Target, a carrier domain-containing protein from Pseudomonadota (possibly just one domain of it): MNANQISQIAASVLYLDDVSAIDTGKSLFKEYGMSSLDFVDFTYELKAAANKEFDPDQLWPINTMMNNPSFYAAGAWTDEGRAELVRLFDGHASVPTAPGAEELYALFSVGYVEHRLRAL

Starting design, an antibody Fv: VH: QVQLVESGPGRVKPSQTLSLTCTVSGDSNSKKRAAWNWIRQPAGKELEWIGRILTTGLTRYNPSLKSRVTISVDRSKNEFSLTLNSVTAADTAVYFCGRRTKNGFDYYWGQGTLVTVSS VL: AIQMTQSPSTLSASVGDRVTITCRASQDIYNLLAWYQQKPGKAPKLLIYDASSLASGVPTRFSGSGSGTEFTLTISSLQPDDFASYYCQQAYDSYTFGRGTKVEIK

Computed backbone of the complex, before any changes:
Amino acid sequence: MNANQISQIAASVLYLDDVSAIDTGKSLFKEYGMSSLDFVDFTYELKAAANKEFDPDQLWPINTMMNNPSFYAAGAWTDEGRAELVRLFDGHASVPTAPGAEELYALFSVGYVEHRLRAL
Amino acid sequence: QVQLVESGPGRVKPSQTLSLTCTVSGDSNSKKRAAWNWIRQPAGKELEWIGRILTTGLTRYNPSLKSRVTISVDRSKNEFSLTLNSVTAADTAVYFCGRRTKNGFDYYWGQGTLVTVSS
Amino acid sequence: AIQMTQSPSTLSASVGDRVTITCRASQDIYNLLAWYQQKPGKAPKLLIYDASSLASGVPTRFSGSGSGTEFTLTISSLQPDDFASYYCQQAYDSYTFGRGTKVEIK
């Protein structure tokens, strides 16, 4: 799937009348207010359009990673966890040195989704 | 204060098509960004989700009903509809239409309409 | 399809009691769980969405908790208006309802 197809789905799920309102570099969570229900609807539509099977946490694995003690412990990312974050965003975005959840959610863009779907 | 009213036939013969309309009224009904749902409940049994349509036209259906169900919206009439093909006695239930806002704070339901499938 | 196991199926309680209802999902549904109240002959009413968020106009004696596969609806002090059936619904996929819990006068 290309960014334009992904933007069309995002606009539909987010109740935007015009796909041109979607900046492919802006966070769907932060800039466009994607809720948990919107995210699940978005994932469902992506699966159908891409003819692929994956769970929402495979599309956006941050919460799952933060619940894994090998990746996130004592309020901080482990070396292994940060390496996985770098791998997740490789070719798309730079990972902050000690990212909080909100900084990471700022990276969930149409561009990220296009990149991620190639690995799924 | 959104109000929803289900309308349609109270009785449908087996193998025929059940068609229901949900008429929506209130100060922001046709322009609200929402998810429009159909659910049903057979007498004395659990609620069953049938499907939903977003204000943008995206549909999602219960997999067990997907081959028989269509949900659509007519923005000019402030209505959305349910069509269920090839009905049997198992489709006898009270049918409710419902509307949930994007933020999830409001969820309004109609009072329901009984549809009986019988010869 | 995701199965929702709701317990108990029936609960007898008195006004003022603390009531707890449990819902278990057959797989991880994160926080995508809603709770509904339904009285006989009436449409269901949303109480809780996203596992713990209180819906508009719902009294604060209702609360929800849980994530993943186990969820709880609590009524801190049961009122006469609360004798009803309660349903959980997963919002992760296909929107499966639990079988319901009927809360009856003891």
């Amino acid at each position: 799937m290309n960014a334009n197809q992904i933007s069309q789905i995002a606009a539909s799920v987010l109740y935007l009348d015009d796909v041109s309102a979607i900046d492919t570099g802006k966070s769907l969570f932060k800039e466009y207010g994607m809720s948990s229900l919107d995210f699940v609807d978005f994932t469902y539509e992506l699966k159908a359009a891409a003819n692929k099977e994956f769970d929402p946490d495979q599309l956006w694995p941050i919460n799952t990673m933060m619940n894994n003690p090998s990746f996130y412990a004592a309020g901080a990312w482990t070396d292994e966890g940060r390496a996985e974050l770098v791998r997740l965003f490789d070719g798309h975005a730079s990972v902050p040195t000690a990212p909080g959840a909100e900084e990471l959610y700022a990276l969930f863009s149409v561009g990220y989704v296009e990149h991620r779907l190639r690995a799924l | 204060q959104v109000q929803l009213v289900e309308s349609g036939p109270g009785r449908v013969k087996p193998s025929q098509t059940l068609s229901l309309t949900c008429t929506v009224s209130g100060d922001s009904n046709s322009k609200k960004r929402a998810a429009w749902n159909w659910i049903r409940q057979p007498a004395g049994k659990e609620l069953e989700w049938i499907g939903r349509i977003l204000t943008t036209g995206l549909t999602r259906y219960n997999p067990s009903l997907k081959s028989r169900v269509t949900i659509s919206v007519d923005r000019s009439k402030n209505e959305f509809s349910l069509t269920l093909n090839s009905v049997t006695a198992a489709d006898t239930a009270v049918y409710f239409c419902g509307r949930r806002t994007k933020n999830g704070f409001d969820y309004y339901w109609g009072q329901g309409t009984l549809v009986t499938v019988s010869s | 399809a995701i199965q929702m196991t709701q317990s108990p199926s029936t609960l007898s309680a008195s006004v003022g009691d603390r009531v707890t209802i449990t819902c278990r999902a057959s797989q991880d549904i994160y926080n995508l769980l809603a709770w509904y109240q339904q009285k006989p002959g009436k449409a269901p009413k949303l109480l809780i969405y996203d596992a713990s968020s209180l819906a508009s106009g719902v009294p604060t004696r209702f609360s929800g908790s849980g994530s993943g596969t186990e969820f709880t609806l609590t009524i801190s002090s049961l009122q006469p208006d609360d004798f009803a059936s309660y349903y959980c619904q997963q919002a992760y996929d296909s929107y499966t309802f639990g079988r319901g819990t009927k809360v009856e006068i003891k």

The site on the target includes helical residues Ser12 to Leu14, Ser36 to Asp38, Val40, Asp41, Tyr44, Glu45, Pro56 and Asp57, along with loop residues such as Tyr15 to Asp17 and Gly33. It offers acidic side chains interspersed with hydrophobic ones. At the start, the heavy-chain CDR loops cover the region around target Tyr15, Asp38 and Asp41, while the light chain reaches target Ser36, Pro56 and Asp57.

Residues are numbered sequentially along each chain, not by an antibody scheme. Every structure and binding outcome here is computed, and none is measured.

## Variant 1: heavy-chain T56S+K102F

Heavy-chain Thr56, in CDR-H2, hydrogen-bonds to the backbone of target Ser12 and rests against Ser12 and Tyr15. Lys102, in CDR-H3, packs against target Leu14 and Tyr15, bonds to the Gly33 backbone and forms a salt bridge with Asp38.

Computed binding goes up, and this variant becomes the working design. Ser56 keeps the Ser12 contacts, while Phe102 finds no stable partner. The pose shifts, and heavy-chain Arg33 takes over target Leu14, Gly33 and Asp38, which probably compensates for the lost lysine. The gain cannot be assigned to either edit alone.

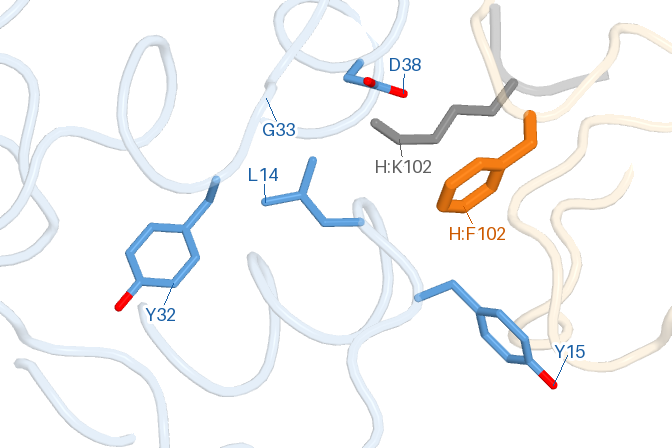
Heavy-chain K102F beside target Leu14, Tyr15, Gly33 and Asp38, with the old side chain gray, the new one orange and target residues blue. Here and below, any dashes link polar atoms that lie close in one sampled model; the text follows the consensus of the predictions, so the two can differ.

## Variant 2: heavy-chain S56R + light-chain D50H

Heavy-chain Ser56 sits against target Ser12, and light-chain Asp50, in CDR-L2, hydrogen-bonds to target Ser36.

This variant is far less likely to bind, by the model, and is set aside. No reliable pose emerges, so there are no new contacts to read. A long arginine may fit poorly at position 56, or histidine may fail to replace the aspartate's hydrogen bond.

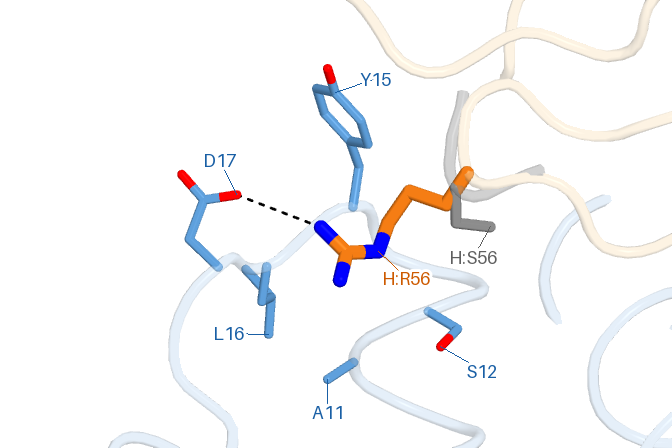
Heavy-chain S56R with target Ser12, Tyr15, Leu16 and Asp17.

## Variant 3: heavy-chain K32R+S56D

Heavy-chain Lys32, in CDR-H1, only grazes target Tyr15, while Ser56 holds the backbone of target Ser12.

Computed binding falls sharply, so neither edit is kept. Arg32 makes no lasting contact, and Asp56 hydrogen-bonds to target Ser12 in a shifted pose. Heavy-chain Arg52 and Arg60 gain salt bridges and Arg100 bonds to target Tyr15, but Arg33 loses target Leu14, Gly33 and Asp38. Added negative charge near an acidic surface may be what disturbs the arrangement.

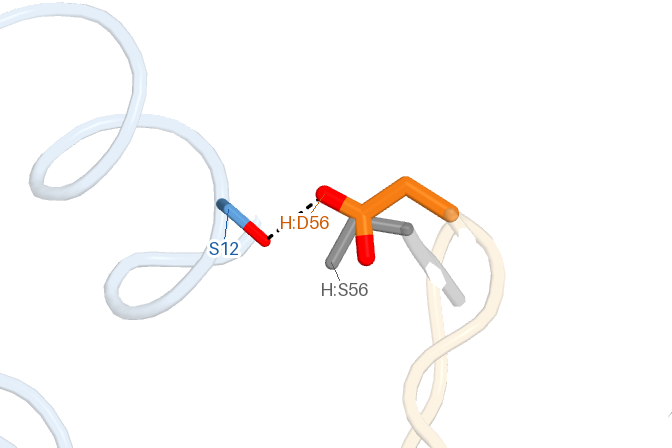
Heavy-chain S56D near target Ser12, with the old binder laid onto the new pose.

## Variant 4: heavy-chain K32R+T55D

The edit at heavy-chain Lys32 recurs, now paired with one at Thr55, a CDR-H2 residue that packs against target Tyr15.

The result is expected to be a weaker binder and is dropped. Arg32 again has no steady partner, and Asp55 still lies against target Tyr15. Holding a carboxylate against an aromatic ring may cost hydration, although K32R could also contribute. The milder loss here suggests that S56D accounts for part of the decline in variant 3.

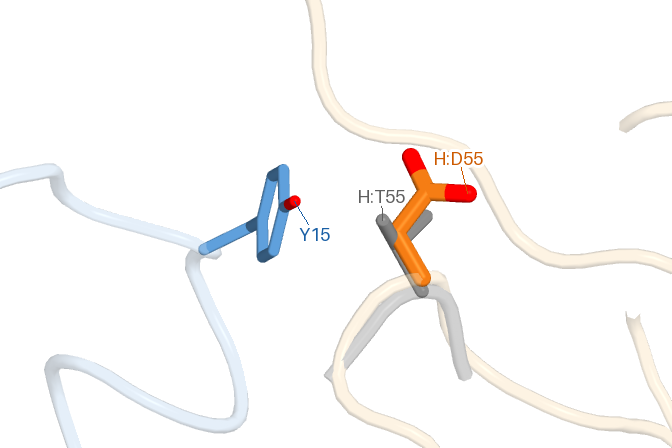
Heavy-chain T55D next to target Tyr15.

## Variant 5: heavy-chain R33D + light-chain Y92R

Heavy-chain Arg33, in CDR-H1, lies along target Leu14 and Tyr15, bonds to the Gly33 backbone and pairs with Asp38. Light-chain Tyr92, in CDR-L3, hydrogen-bonds to target Asp55 and packs against it and Pro56.

By the model, binding becomes much less likely, and the working design stands. The complex cannot be placed with confidence. Reversing the charge opposite target Asp38 plausibly turns attraction into repulsion, but the loss of the tyrosine ring may matter too.

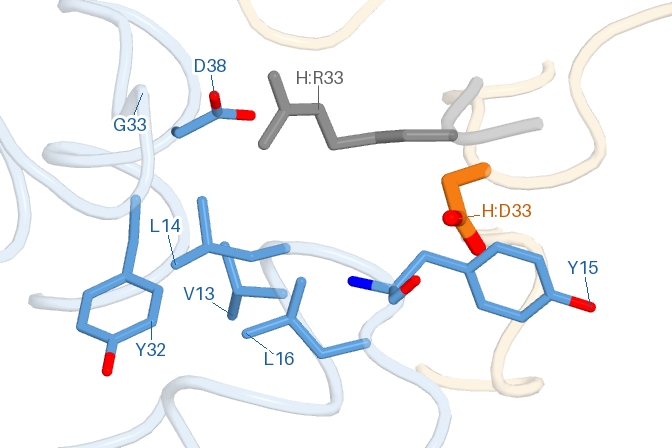
Heavy-chain R33D near target Leu14, Tyr15, Gly33 and Asp38, with the variant laid onto the earlier design's pose.

## Variant 6: heavy-chain S30R+L58I

Heavy-chain Ser30, in CDR-H1, has no consistent contact with the target. Leu58, in CDR-H2, rests against target Ser12 and Glu45.

A far weaker binder is expected, and both edits are discarded. The pose is too uncertain for contacts to explain the loss. Isoleucine branches nearer the backbone than leucine and might fit differently, or Arg30 might alter its loop.

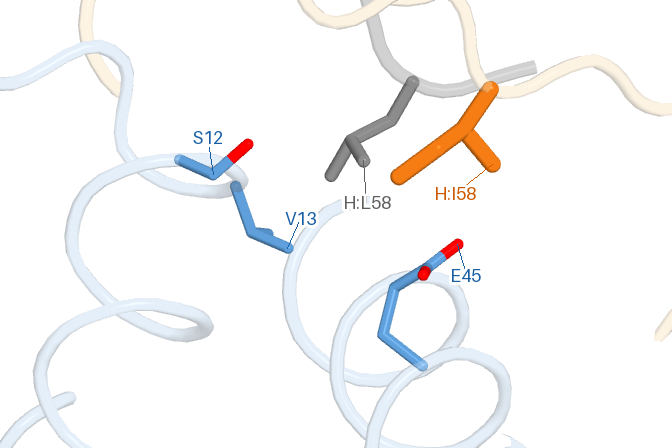
Heavy-chain L58I with target Ser12, Val13 and Glu45.

## Variant 7: heavy-chain G104L

Heavy-chain Gly104, in CDR-H3, has no side chain and no regular contact with the target.

Computed binding is essentially unchanged, and the working design keeps glycine. Leu104 does not engage the target either, so the position appears to tolerate this bulk without profiting from it.

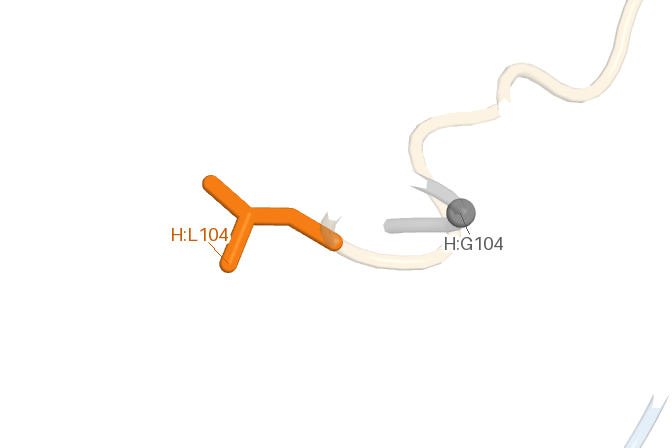
Heavy-chain G104L, with the old binder laid onto the new pose and no target residue near enough to draw.

## Variant 8: heavy-chain R33H+L58R

These edits replace heavy-chain Arg33, the partner of target Asp38, and Leu58, which lies against target Ser12 and Glu45.

Computed binding drops steeply, and the variant goes no further. There is no trustworthy pose. Histidine is shorter than arginine and mostly neutral, so it probably cannot maintain the salt bridge. However, both positions have now featured in two large losses, and neither has been changed alone.

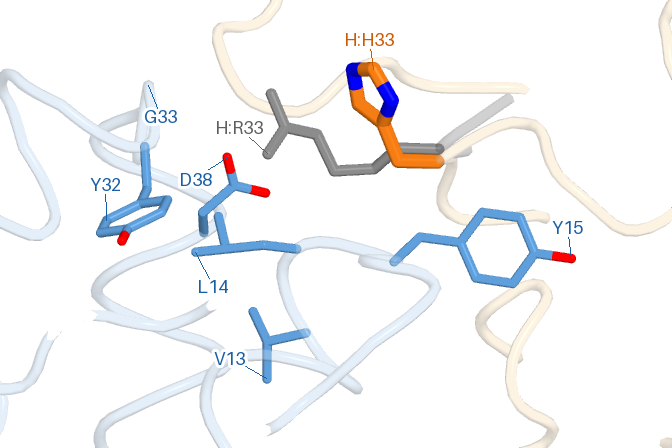
Heavy-chain R33H near target Leu14, Tyr15, Gly33 and Asp38, with the variant laid onto the earlier design's pose.

## Variant 9: heavy-chain S56R+R60M

Heavy-chain Ser56, beside target Ser12, again becomes arginine. Arg60, also in CDR-H2, packs against target Tyr44.

The model rates this variant much less likely to bind, and it is not kept. Yet Arg56 packs against target Ser12 and Tyr15, bonds to the Leu16 backbone and forms a salt bridge with Asp17. Met60 stays on target Tyr44, and light-chain Tyr30 gains a hydrogen bond to target Thr64. These contacts do not explain the loss. Arg56 is a suspect because variant 2 shares it, though removing the charge at position 60 could also hurt.

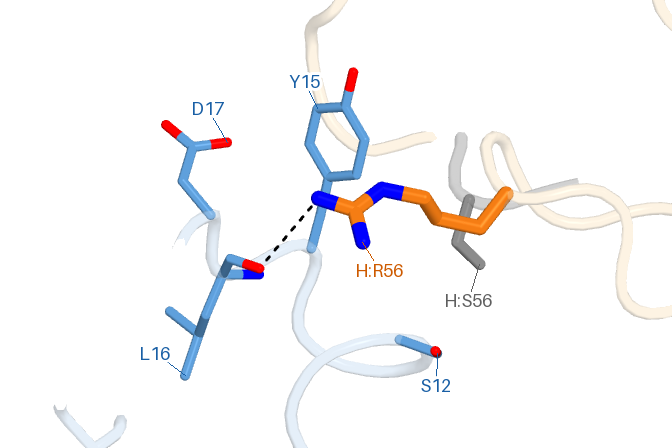
Heavy-chain S56R with target Ser12, Tyr15, Leu16 and Asp17.

## Variant 10: light-chain Y95S

Light-chain Tyr95, in CDR-L3, hydrogen-bonds to target Asp41.

Computed binding goes down, so tyrosine stays. Ser95 has no steady contact, and light-chain Asp50 loses its bond to target Ser36, although light-chain Tyr30 gains one to target Thr64. Serine retains a hydroxyl but is probably too short to deliver it to the aspartate.

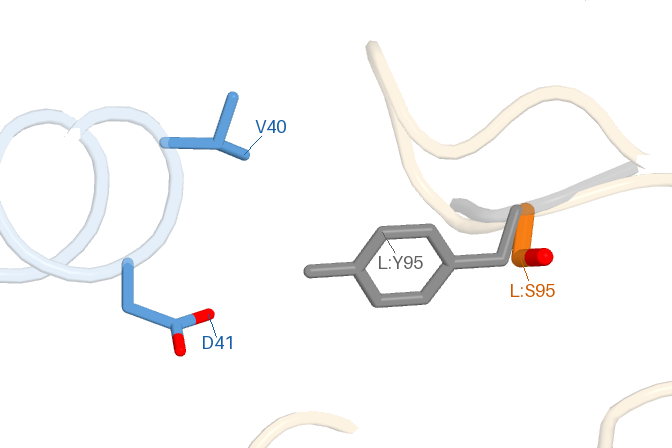
Light-chain Y95S near target Val40 and Asp41.

## Variant 11: heavy-chain S56T

This edit restores the starting threonine in place of heavy-chain Ser56, which packs against target Ser12 and bonds to its backbone.

The variant is expected to be a weaker binder, and serine is retained. Thr56 keeps those contacts and adds target Tyr15, while heavy-chain Phe105 reaches target Leu37. The extra packing gives no explanation for the decline, but this single edit shows that the model prefers serine here. T56S therefore probably contributes to the gain in variant 1.

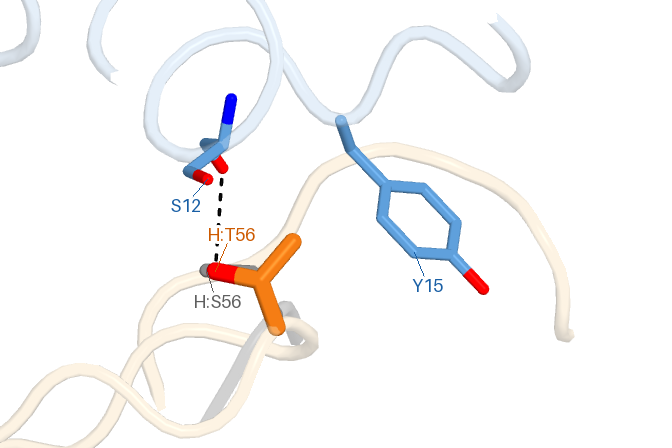
Heavy-chain S56T beside target Ser12 and Tyr15.

## Variant 12: heavy-chain G104Q + light-chain L32F

Heavy-chain Gly104 has no steady target partner, whereas light-chain Leu32, in CDR-L1, packs against target Val40.

Binding is far less likely, by the model, and the pair is rejected. No dependable pose is found. Since position 104 tolerates leucine, crowding by the phenylalanine ring is a reasonable guess, though glutamine is not cleared.

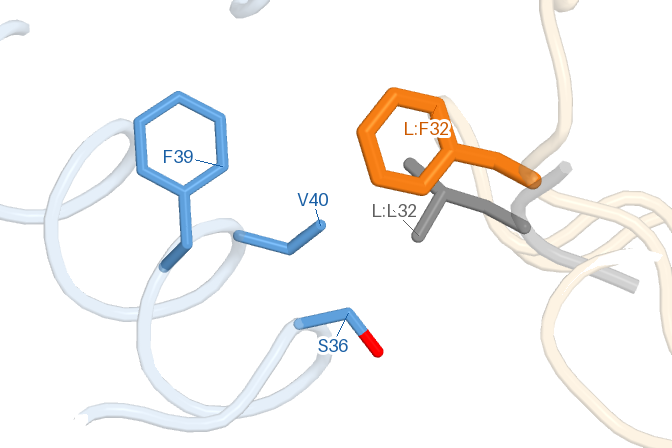
Light-chain L32F with target Ser36, Phe39 and Val40.

## Variant 13: light-chain L32I

Light-chain Leu32, resting on target Val40, changes to its isomer isoleucine.

This variant is expected to be a stronger binder and becomes the working design. Ile32 only brushes target Leu37 and Val40, so added contact does not account for the gain. Its shorter reach may let the surfaces settle together more comfortably, which would also fit the result with phenylalanine.

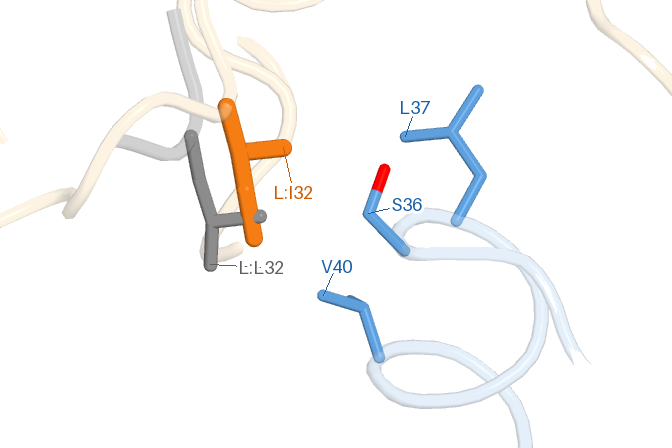
Light-chain L32I with target Ser36, Leu37 and Val40.

## Variant 14: heavy-chain L54F+F102K

Heavy-chain Leu54, in CDR-H2, packs against target Val13 and Asp41. Phe102, which reverts to lysine, makes only glancing contact with target Gly33, Ser35 and Asp38.

Computed binding rises, and both edits are carried forward. Phe54 keeps the leucine's partners and adds target Tyr15. Lys102 packs against target Tyr15, bonds to the backbones of Tyr32 and Gly33, and pairs with Asp38. As the pose shifts, heavy-chain Arg33 leaves target Leu14, Gly33 and Asp38 for a salt bridge with Asp17, and heavy-chain Ala35 meets target Tyr15. Giving each aspartate its own positive partner while enclosing the tyrosine plausibly helps, but the two edits are not separated.

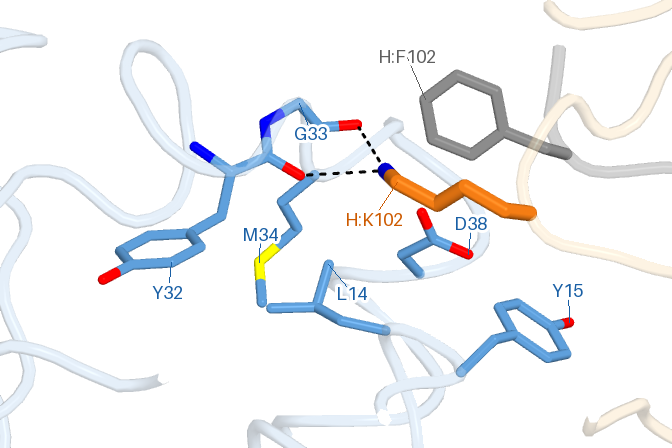
Heavy-chain F102K with target Tyr15, Tyr32, Gly33 and Asp38.

## The final design

Variant 14 is the best overall. It differs from the start by heavy-chain L54F+T56S and light-chain L32I, has a confidently modelled interface, and is expected to be a much stronger binder than the starting design.

Final sequence: VH: QVQLVESGPGRVKPSQTLSLTCTVSGDSNSKKRAAWNWIRQPAGKELEWIGRIFTSGLTRYNPSLKSRVTISVDRSKNEFSLTLNSVTAADTAVYFCGRRTKNGFDYYWGQGTLVTVSS VL: AIQMTQSPSTLSASVGDRVTITCRASQDIYNILAWYQQKPGKAPKLLIYDASSLASGVPTRFSGSGSGTEFTLTISSLQPDDFASYYCQQAYDSYTFGRGTKVEIK

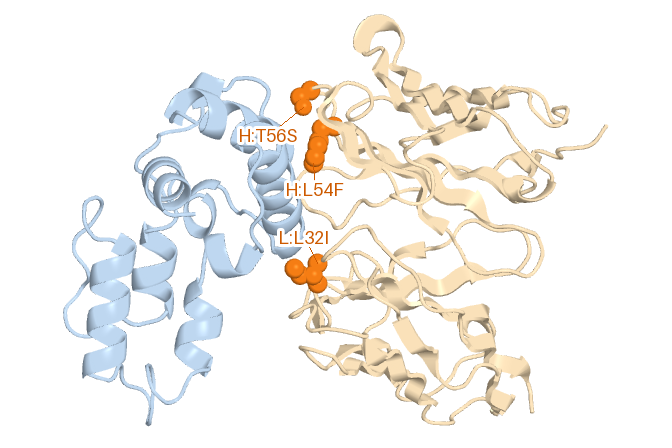
The whole final complex, with the target pale blue, the binder pale orange and side chains that differ from the start as orange spheres.

## What this target wants

The predictions favor well-placed positive side chains opposite the target's acids. In the final model, heavy-chain Arg33 pairs with target Asp17, Lys102 with Asp38, Arg100 with Asp41, and Arg52 with Asp41 and Glu45. Target Tyr15 is a hub, surrounded by heavy-chain Arg33, Ala35, Phe54, Arg100 and Lys102.

Single edits support a small serine at heavy-chain 56 against target Ser12, isoleucine at light-chain 32 near target Val40, and a long-reaching tyrosine at light-chain 95, although that tyrosine's bond to target Asp41 is not among the final contacts. Heavy-chain Leu58 and Arg60 and light-chain Tyr92 supply further packing and seem worth keeping, on the weaker evidence of paired edits.

Such pairs also argue against acids at heavy-chain 33, 55 and 56, arginine at heavy-chain 56, and an aromatic ring at light-chain 32. Leucine at heavy-chain 104 brings no computed benefit, and extra contacts alone do not guarantee better predicted binding.